# Minibinder mutants against a DUF4145 domain-containing protein

The target is a DUF4145 domain-containing protein from Alphaproteobacteria.

Target sequence: MDDLQQGLAATEDEPHFLDDPDVSQAFATMLQEFARESDRGAVLIAADIVAAHLEIVIRELAPSEFGAKRLKEMLNYPGMISSLAARNDVALMAGFISPIAYHSINTLRGLRNNAAHSQGGFRLKDNLELLRKISDLGPGTTVNVNRFAIDAVVTPYFDSLLNKGLEMERETGRNLFPDRATILATLKEHPDTMGALEEQALRTELAFAVWLLLGSIAHKRKSLVVSRAP

Starting binder sequence: MSLREKSVALAVAVAKQNGFSDEEAAELEKEAEEELEAAGDEDNDLLSIARRIQRVIRRVSKREGKSDDTYDKVVIIFFYLAYEFLA

Here is the predicted structure of the unmutated complex.
């Protein structure tokens, strides 16, 4: 049973992935910063947030023999585990994260490398395979993350226009937005608006994927702390 | 409307759109209002408010037998919309 399924199946007193203050803080930070970012910027921020979260995991679970000073030297540039790649490898090797989380983080690294090395505009729509692989954290999670992002971004936009159409009808007798099919047809005539919605949905999908990834990591971390307690 | 009132209203709306009955959404509203009132003048920033509302969503979801997918969807969309429109 993977960590995400185990955490998502939790019922009563078991912690949920948003119960962890560091996960909640990272997600809120990501949402605030994504609002002002390009696709490239969003990917770079996501990678930094995951790297920072792996530092928290390593600091909490590392053997006490290292001591705080040595561990800080290892984690901070140019220390041995200062990079996302090194933190990911060490966390897997030490059993702090699952293989599923490890592969998701490696996929995010690949997406970040594409963003960093793109000479033209970097776009998430040109990297959908990698984006969807980041969210592949258990049965059905890729589909769920995509659907959640669409429902968060697109559905409120359509509902807003449907409501405006009803308001227009009451005021003027005409409704320019009587149904979703009409709105979609109108959006196809306005490719800049449709493109902006698609980009926002994809950045939101990345944010939700990273959120589930951090939650999966936090769930396993808390499970390890409990199993090590007296 | 205060940030607290807007946040509760948003959470109720998201829950009703995503698998909560009118009765379950009313429970969520009441308990979220109680949770925030118990905080008094503390925790008035959006993150603190959202985390308190999340706890209520989890408690009501567990009590009403909602699937983990339903709970995850409501919380994720609530946080997204709160930061999009209330931050």
């Amino acid at each position: 049973m993977d960590d995400l399924q185990q955490g998502l199946a939790a019922t009563e007193d078991e912690p949920h992935f948003l119960d962890d203050p560091d996960v909640s803080q990272a997600f809120a930070t990501m949402l605030q910063e994504f609002a002002r970012e390009s696709d490239r910027g969003a990917v770079l921020i996501a990678a930094d947030i995951v790297a920072a979260h792996l530092e928290i995991v390593i600091r909490e679970l590392a053997p006490s023999e290292f001591g705080a000073k040595r561990l800080k030297e290892m984690l901070n540039y140019p220390g041995m585990i200062s990079s996302l790649a090194a933190r990911n490898d060490v966390a897997l090797m030490a059993g702090f994260i699952s293989p599923i989380a490890y592969h998701s983080i490696n996929t995010l690294r690949g997406l970040r490398n594409n963003a960093a090395h793109s000479q033209g505009g970097f776009r998430l729509k040109d990297n959908l395979e990698l984006l969807r692989k980041i969210s592949d954290l258990g049965p059905g999670t890729t589909v769920n993350v995509n659907r959640f992002a669409i429902d968060a971004v697109v559905t409120p936009y359509f509902d807003s226009l449907l409501n405006k159409g009803l308001e227009m009808e009451r005021e003027t007798g005409r409704n320019l937005f009587p149904d979703r099919a009409t709105i979609l047809a109108t959006l196809k005539e306005h490719p800049d608006t449709m493109g902006a919605l698609e980009e926002q949905a994809l950045r939101t999908e990345l944010a939700f994927a990273v959120w589930l990834l951090l939650g999966s990591i936090a769930h396993k971390r808390k499970s390890l702390v409990v199993s090590r307690a007296p | 409307m205060s940030l607290r009132e807007k946040s509760v209203a948003l959470a109720v709306a998201v829950a009703k759109q995503n698998g909560f009955s009118d009765e379950e959404a009313a429970e969520l509203e009441k308990e979220a209002e109680e949770e925030l009132e118990a905080a008094g003048d503390e925790d008035n920033d959006l993150l603190s408010i959202a985390r308190r509302i999340q706890r209520v969503i989890r408690r009501v979801s567990k009590r009403e037998g909602k699937s983990d997918d339903t709970y995850d969807k409501v919380v994720i969309i609530f946080f997204y919309l709160a930061y999009e429109f209330l931050a």

All structures here are predicted, and every verdict on binding is computed from their interfaces rather than measured.

1. With isoleucine in place of Asp72 and tyrosine in place of Phe79, both in binder helix 4, the mutant scores far above the starting design. Asp72 hydrogen-bonds to target His16, whereas Ile72 lies against target Phe148, Trp211 and Leu212. Either ring at 79 meets target Phe27. Replacing a charge beside a hydrophobic patch is the likelier source of the gain, though neither mutation is tested alone. This mutant becomes the parent.

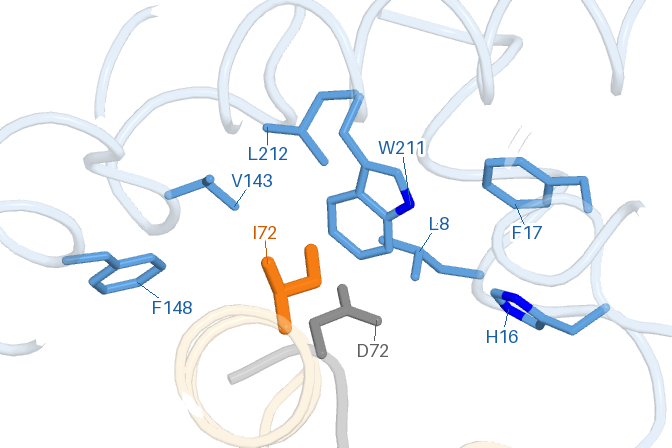
Isoleucine (orange) in place of Asp72 (gray), with target residues including His16, Phe148, Trp211 and Leu212 in blue. Throughout, dashed lines are the polar contacts of just the one model drawn; the text follows the consensus of the predictions, so the two can differ.

2. Aspartate in place of Asn44, in a binder loop, and serine in place of Asp69, in helix 4, are predicted to destabilize the complex. Position 44 has no lasting target contact in either form. Asp69 rests on target Thr142, while serine only grazes Asn144 and Phe148, and binder Arg51 and Gln54 lose contacts with target Asp19. The mutation at 69 seems the likelier cause. Neither is kept.

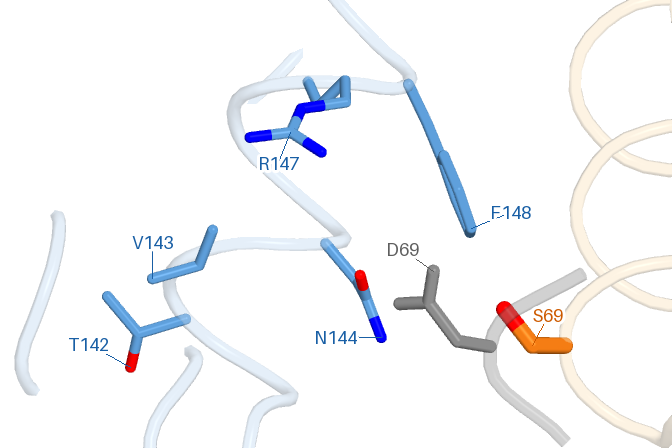
Serine in place of Asp69, near target Thr142, Asn144 and Phe148.

3. The mutant with asparagine in place of Gln17, in helix 1, and tyrosine in place of Gln54, in helix 3, is expected to be a much weaker binder. In the parent, Gln54 lies against target Asp19 and Gln17 has no regular partner. The mutant cannot be placed reliably on the target, so contacts cannot show which mutation is responsible. The parent stands.

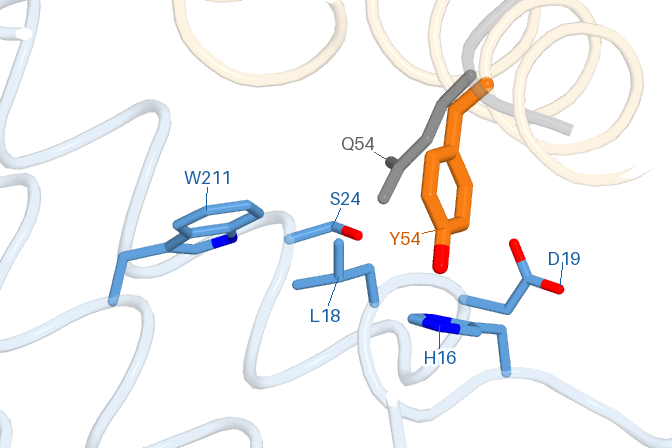
Tyrosine in place of Gln54, with target His16, Leu18 and Asp19.

4. With leucine in place of Asp68, in helix 4, the modelled interface deteriorates. Asp68 makes no consistent contact in this parent, while leucine reaches target Leu4, Gln5 and Leu8. These added contacts do not explain the decline, and the aspartate stays.

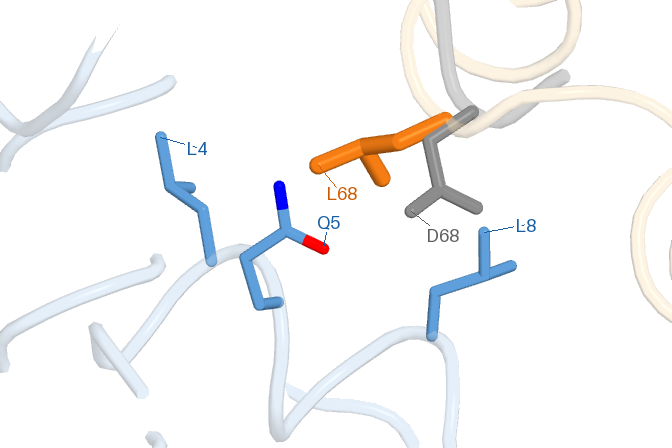
Leucine in place of Asp68, beside target Leu4, Gln5 and Leu8.

5. Phenylalanine in place of Gln17 scores far below the parent and is dropped. The ring only brushes target Asp159, while binder Ile76 loses its packing against target Phe27 and Phe148. A bulky group in helix 1 may disturb how helix 4 sits.

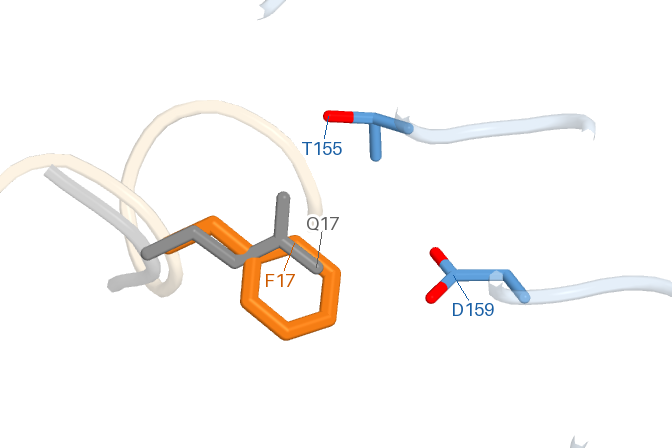
Phenylalanine in place of Gln17, near target Thr155 and Asp159.

6. Methionine in place of Val75, in helix 4, is predicted to destabilize the complex severely. Both side chains touch target Trp211. Binder Ile72 loses target Leu212, while binder Gln54 and Tyr71 gain hydrogen bonds to target Asp19. A long, flexible chain may fit poorly here, but the contacts hardly account for so large a loss. Valine stays.

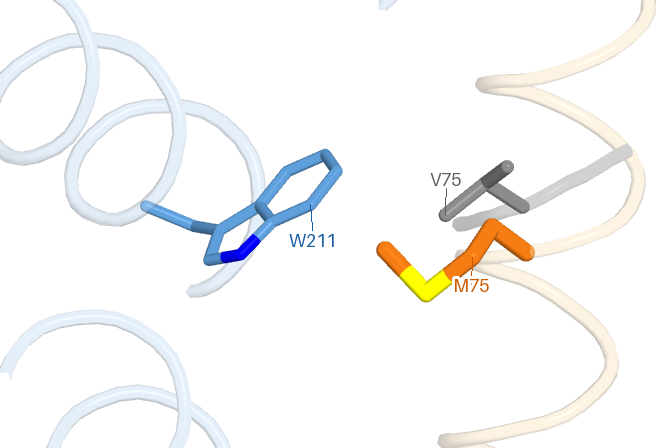
Methionine in place of Val75, beside target Trp211.

7. With alanine in place of Ile76, in helix 4, the modelled interface improves. Isoleucine contacts target Phe27, Phe148, Phe208 and Trp211, and alanine keeps only Phe208 and Trp211. Hydrogen bonds appear from binder Gln54 and Tyr71 to target Asp19, and from binder Asp68 to target His16. The small side chain plausibly lets the helix settle more comfortably against the aromatic rings. This mutant becomes the parent.

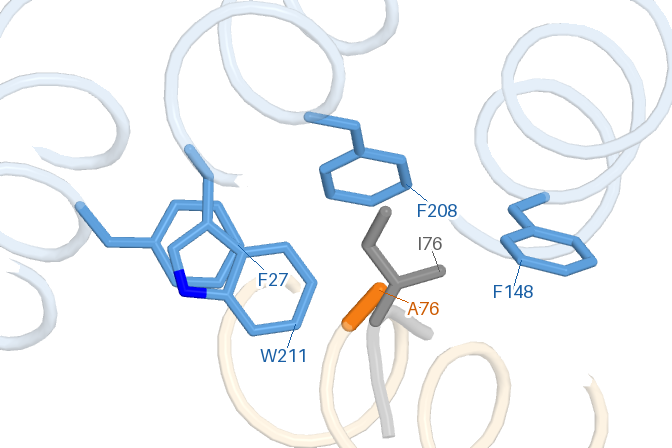
Alanine in place of Ile76, among target Phe27, Phe148, Phe208 and Trp211.

8. Threonine in place of Gln54 and arginine in place of Lys62, both in helix 3, score level with the parent. Threonine touches target Asp19 but lacks glutamine's hydrogen bonds to that residue and the Leu18 backbone. Position 62 only skims the target either way. A new salt bridge from binder Arg55 to target Asp19 may compensate. Neither mutation is carried forward.

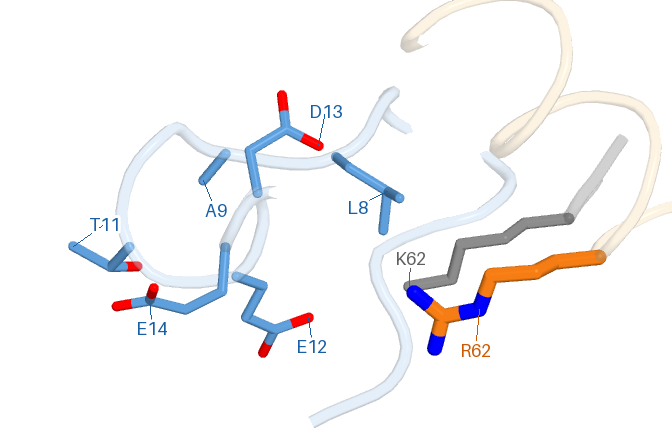
Arginine in place of Lys62, near target Leu8, Asp13 and Glu14.

9. Lysine in place of Leu3, in helix 1, and tryptophan in place of Tyr79 leave predicted binding about the same. Position 3 does not engage the target. The larger ring at 79 keeps target Phe27 and adds Ser24, Ala28 and Leu31, but other binder residues lose contacts with target His16 and Asp19, perhaps cancelling any benefit. The parent is retained.

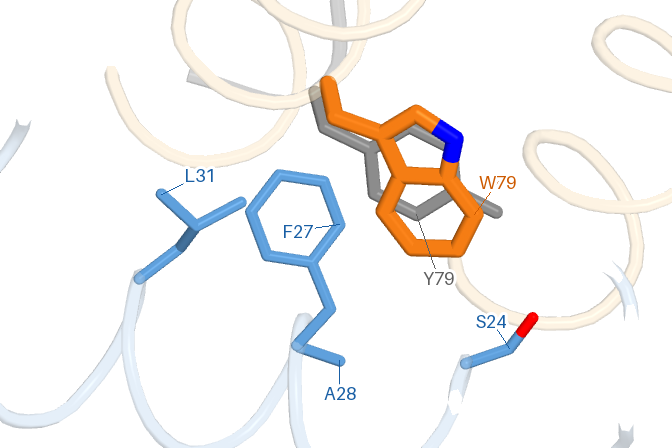
Tryptophan in place of Tyr79, with target Ser24, Phe27, Ala28 and Leu31.

10. With leucine in place of Val75 and phenylalanine in place of Tyr83, both in helix 4, the modelled interface holds steady. Leucine still meets target Trp211, and phenylalanine keeps target Ala28 and Gln32 while losing Leu31. The hydroxyl at 83 appears dispensable, and in this parent position 75 seems to accept a larger branched side chain. Neither is adopted.

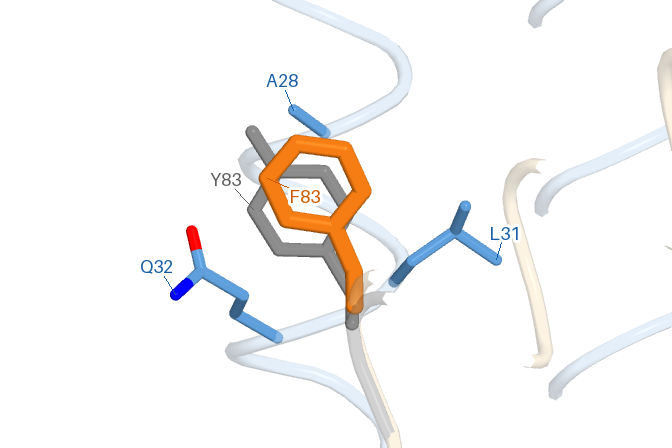
Phenylalanine in place of Tyr83, beside target Ala28, Leu31 and Gln32.

11. Tyrosine in place of Ala76 is expected to give a far weaker binder. Beyond alanine's partners, it reaches target Phe27, Phe148, Ala149, Ala152 and Thr204, hydrogen-bonding to the Thr204 backbone. However, binder Ile72, Ile77 and Tyr80 lose target His16, Asp151 and Phe208, respectively. The ring probably makes room at its neighbours' expense, consistent with alanine also outscoring isoleucine. Alanine stays.

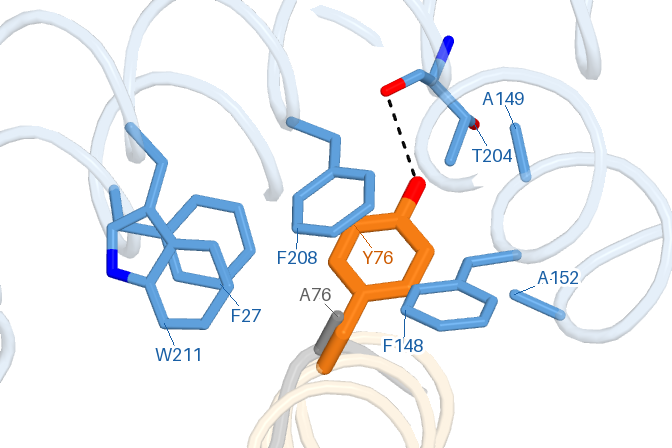
Tyrosine in place of Ala76, among target Phe27, Phe148, Thr204, Phe208 and Trp211.

12. Phenylalanine in place of Tyr80, in helix 4, scores about the same as the parent. Both rings sit against target Leu31, Ala152, Val153, Thr204 and Phe208, suggesting that this largely nonpolar pocket has little need of the hydroxyl. The parent keeps its tyrosine.

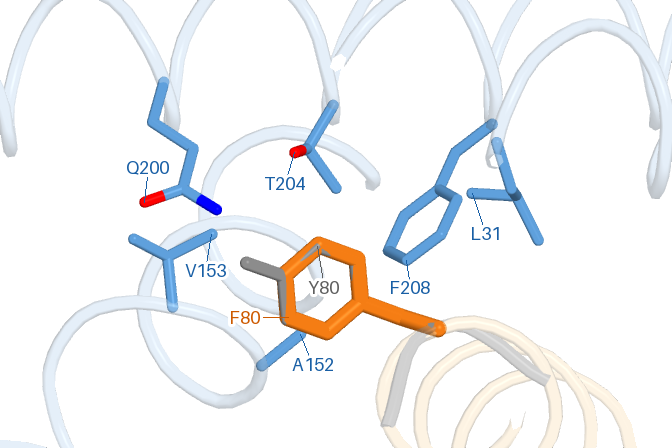
Phenylalanine in place of Tyr80, among target Leu31, Ala152, Val153, Thr204 and Phe208.

13. With threonine in place of Tyr71 and leucine in place of Tyr79, both in helix 4, the modelled interface deteriorates sharply. Threonine gives up Tyr71's packing against target His16 and its hydrogen bond to Asp19, while leucine still touches target Phe27. Binder Asp68 and Ile72 also let go of His16. Losing the ring at 71 is a plausible cause, though the mutation at 79 may contribute. Both are discarded.

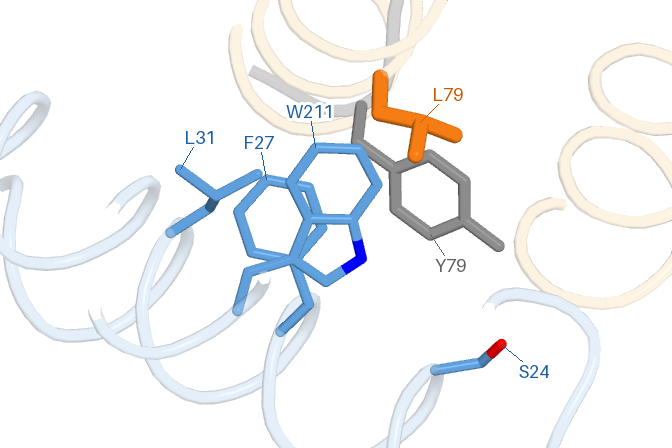
Leucine in place of Tyr79, with target Ser24, Phe27, Leu31 and Trp211.

14. Serine in place of Gln54 and histidine in place of Asp69 are predicted to destabilize the complex greatly. The binder shifts on the target: position 54 loses its hydrogen bonds to target Leu18 and Asp19, and position 69 trades a hydrogen bond to target Asn144 for contact with Phe27. The original polar pair may help orient the binder, but their effects cannot be separated. The parent stands.

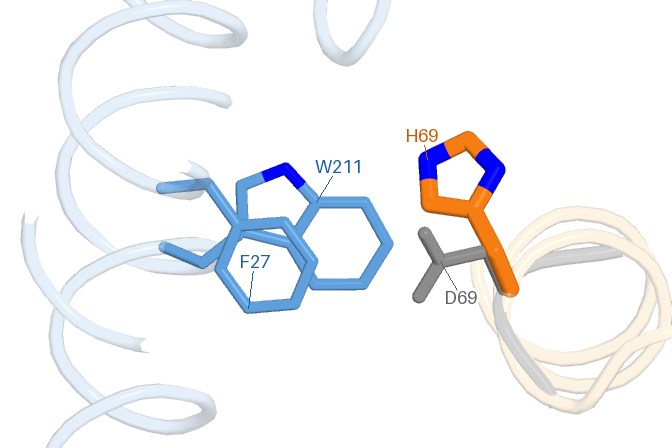
Histidine in place of Asp69, near target Phe27 and Trp211, with the parent overlaid on the new pose.

15. Isoleucine in place of Val8, in helix 1, together with phenylalanine in place of Tyr80, makes no clear difference to predicted binding. Position 8 has no persistent target partner, and the ring at 80 keeps its pocket. The contact changes match those of Phe80 alone, so Ile8 appears neutral. Neither is kept.

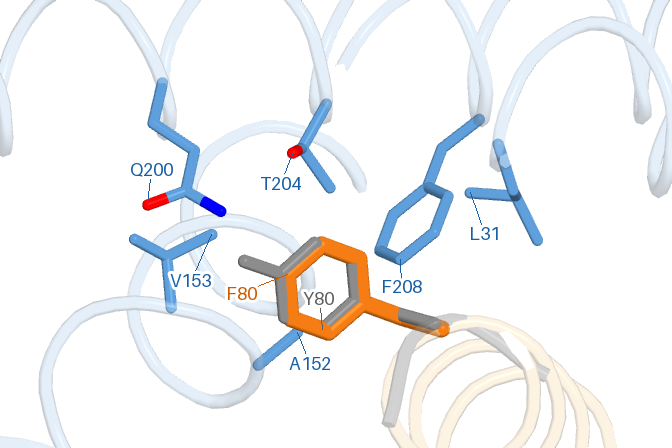
Phenylalanine in place of Tyr80, with target Leu31, Val153, Gln200 and Phe208.

16. Methionine in place of Leu81, in helix 4, scores on a par with the parent. Leucine lies just within reach of target Ala152 and Pro156, and methionine rests more fully on Pro156. This seemingly peripheral contact brings no advantage, so leucine remains.

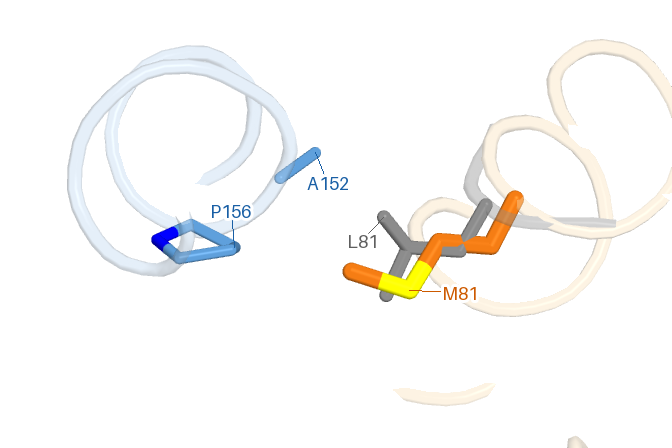
Methionine in place of Leu81, near target Ala152 and Pro156.

17. With aspartate in place of Lys62, the complex is predicted to be about as stable as before. Lysine grazes target Asp13 and Glu14, and aspartate stays clear of them. Tolerance of a charge reversal suggests that position 62 contributes little. The parent is unchanged.

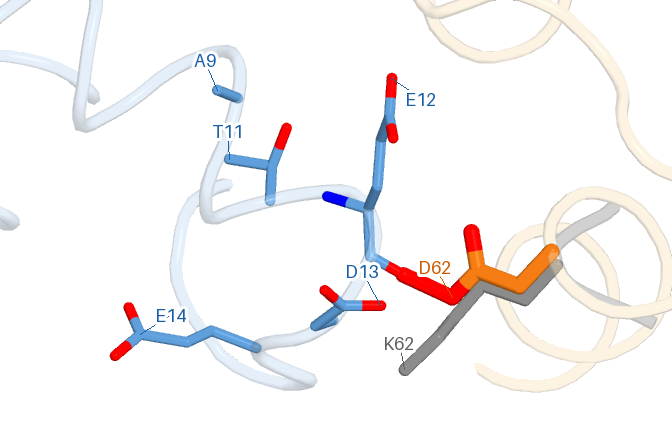
Aspartate in place of Lys62, with target Glu12, Asp13 and Glu14.

The best design overall is mutant 7, which carries Ile72, Ala76 and Tyr79. It scores far above the starting design, and its interface is predicted with confidence.

Final binder sequence: MSLREKSVALAVAVAKQNGFSDEEAAELEKEAEEELEAAGDEDNDLLSIARRIQRVIRRVSKREGKSDDTYIKVVAIFYYLAYEFLA

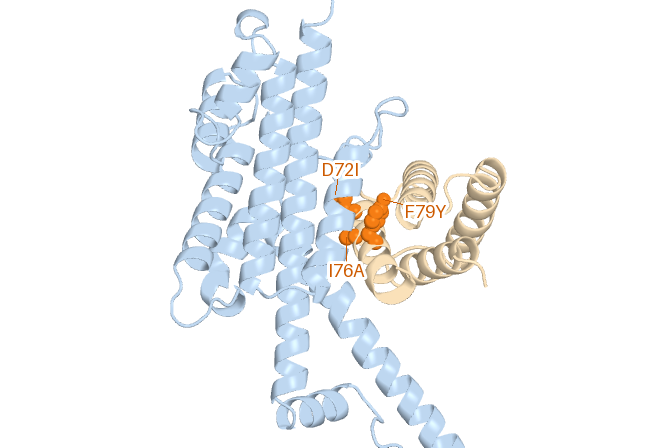
The final complex, with the target pale blue, the binder pale orange and side chains that differ from the start as orange spheres.

The predictions favor a binder whose helix 4 lays a closely fitting hydrophobic face on target Phe27, Phe148, Phe208 and Trp211. On the binder, that means isoleucine at 72, valine or leucine at 75, and a small residue such as alanine at 76. Aromatic rings suit 79, 80 and 83, with tryptophan tolerated at 79 and phenylalanine at the other two.

Around this face, the favored design keeps binder Tyr71 against target His16, binder Asp69 bonded to target Asn144, and an untested salt bridge from binder Lys73 to target Asp151. Individual hydrogen bonds to target Asp19 seem replaceable, since several neutral mutants lose them, and binder positions 62 and 81 allow some variation.

The predictions argue against bulk at 76, methionine at 75, phenylalanine at 17 and leucine at 68. Less certainly, because they come in pairs of mutations, they also disfavor tyrosine or serine at 54 and the replacement of Asp69 or Tyr71. Extra contacts from one side chain are a poor guide on this target, where the fit of the whole helix appears to matter more.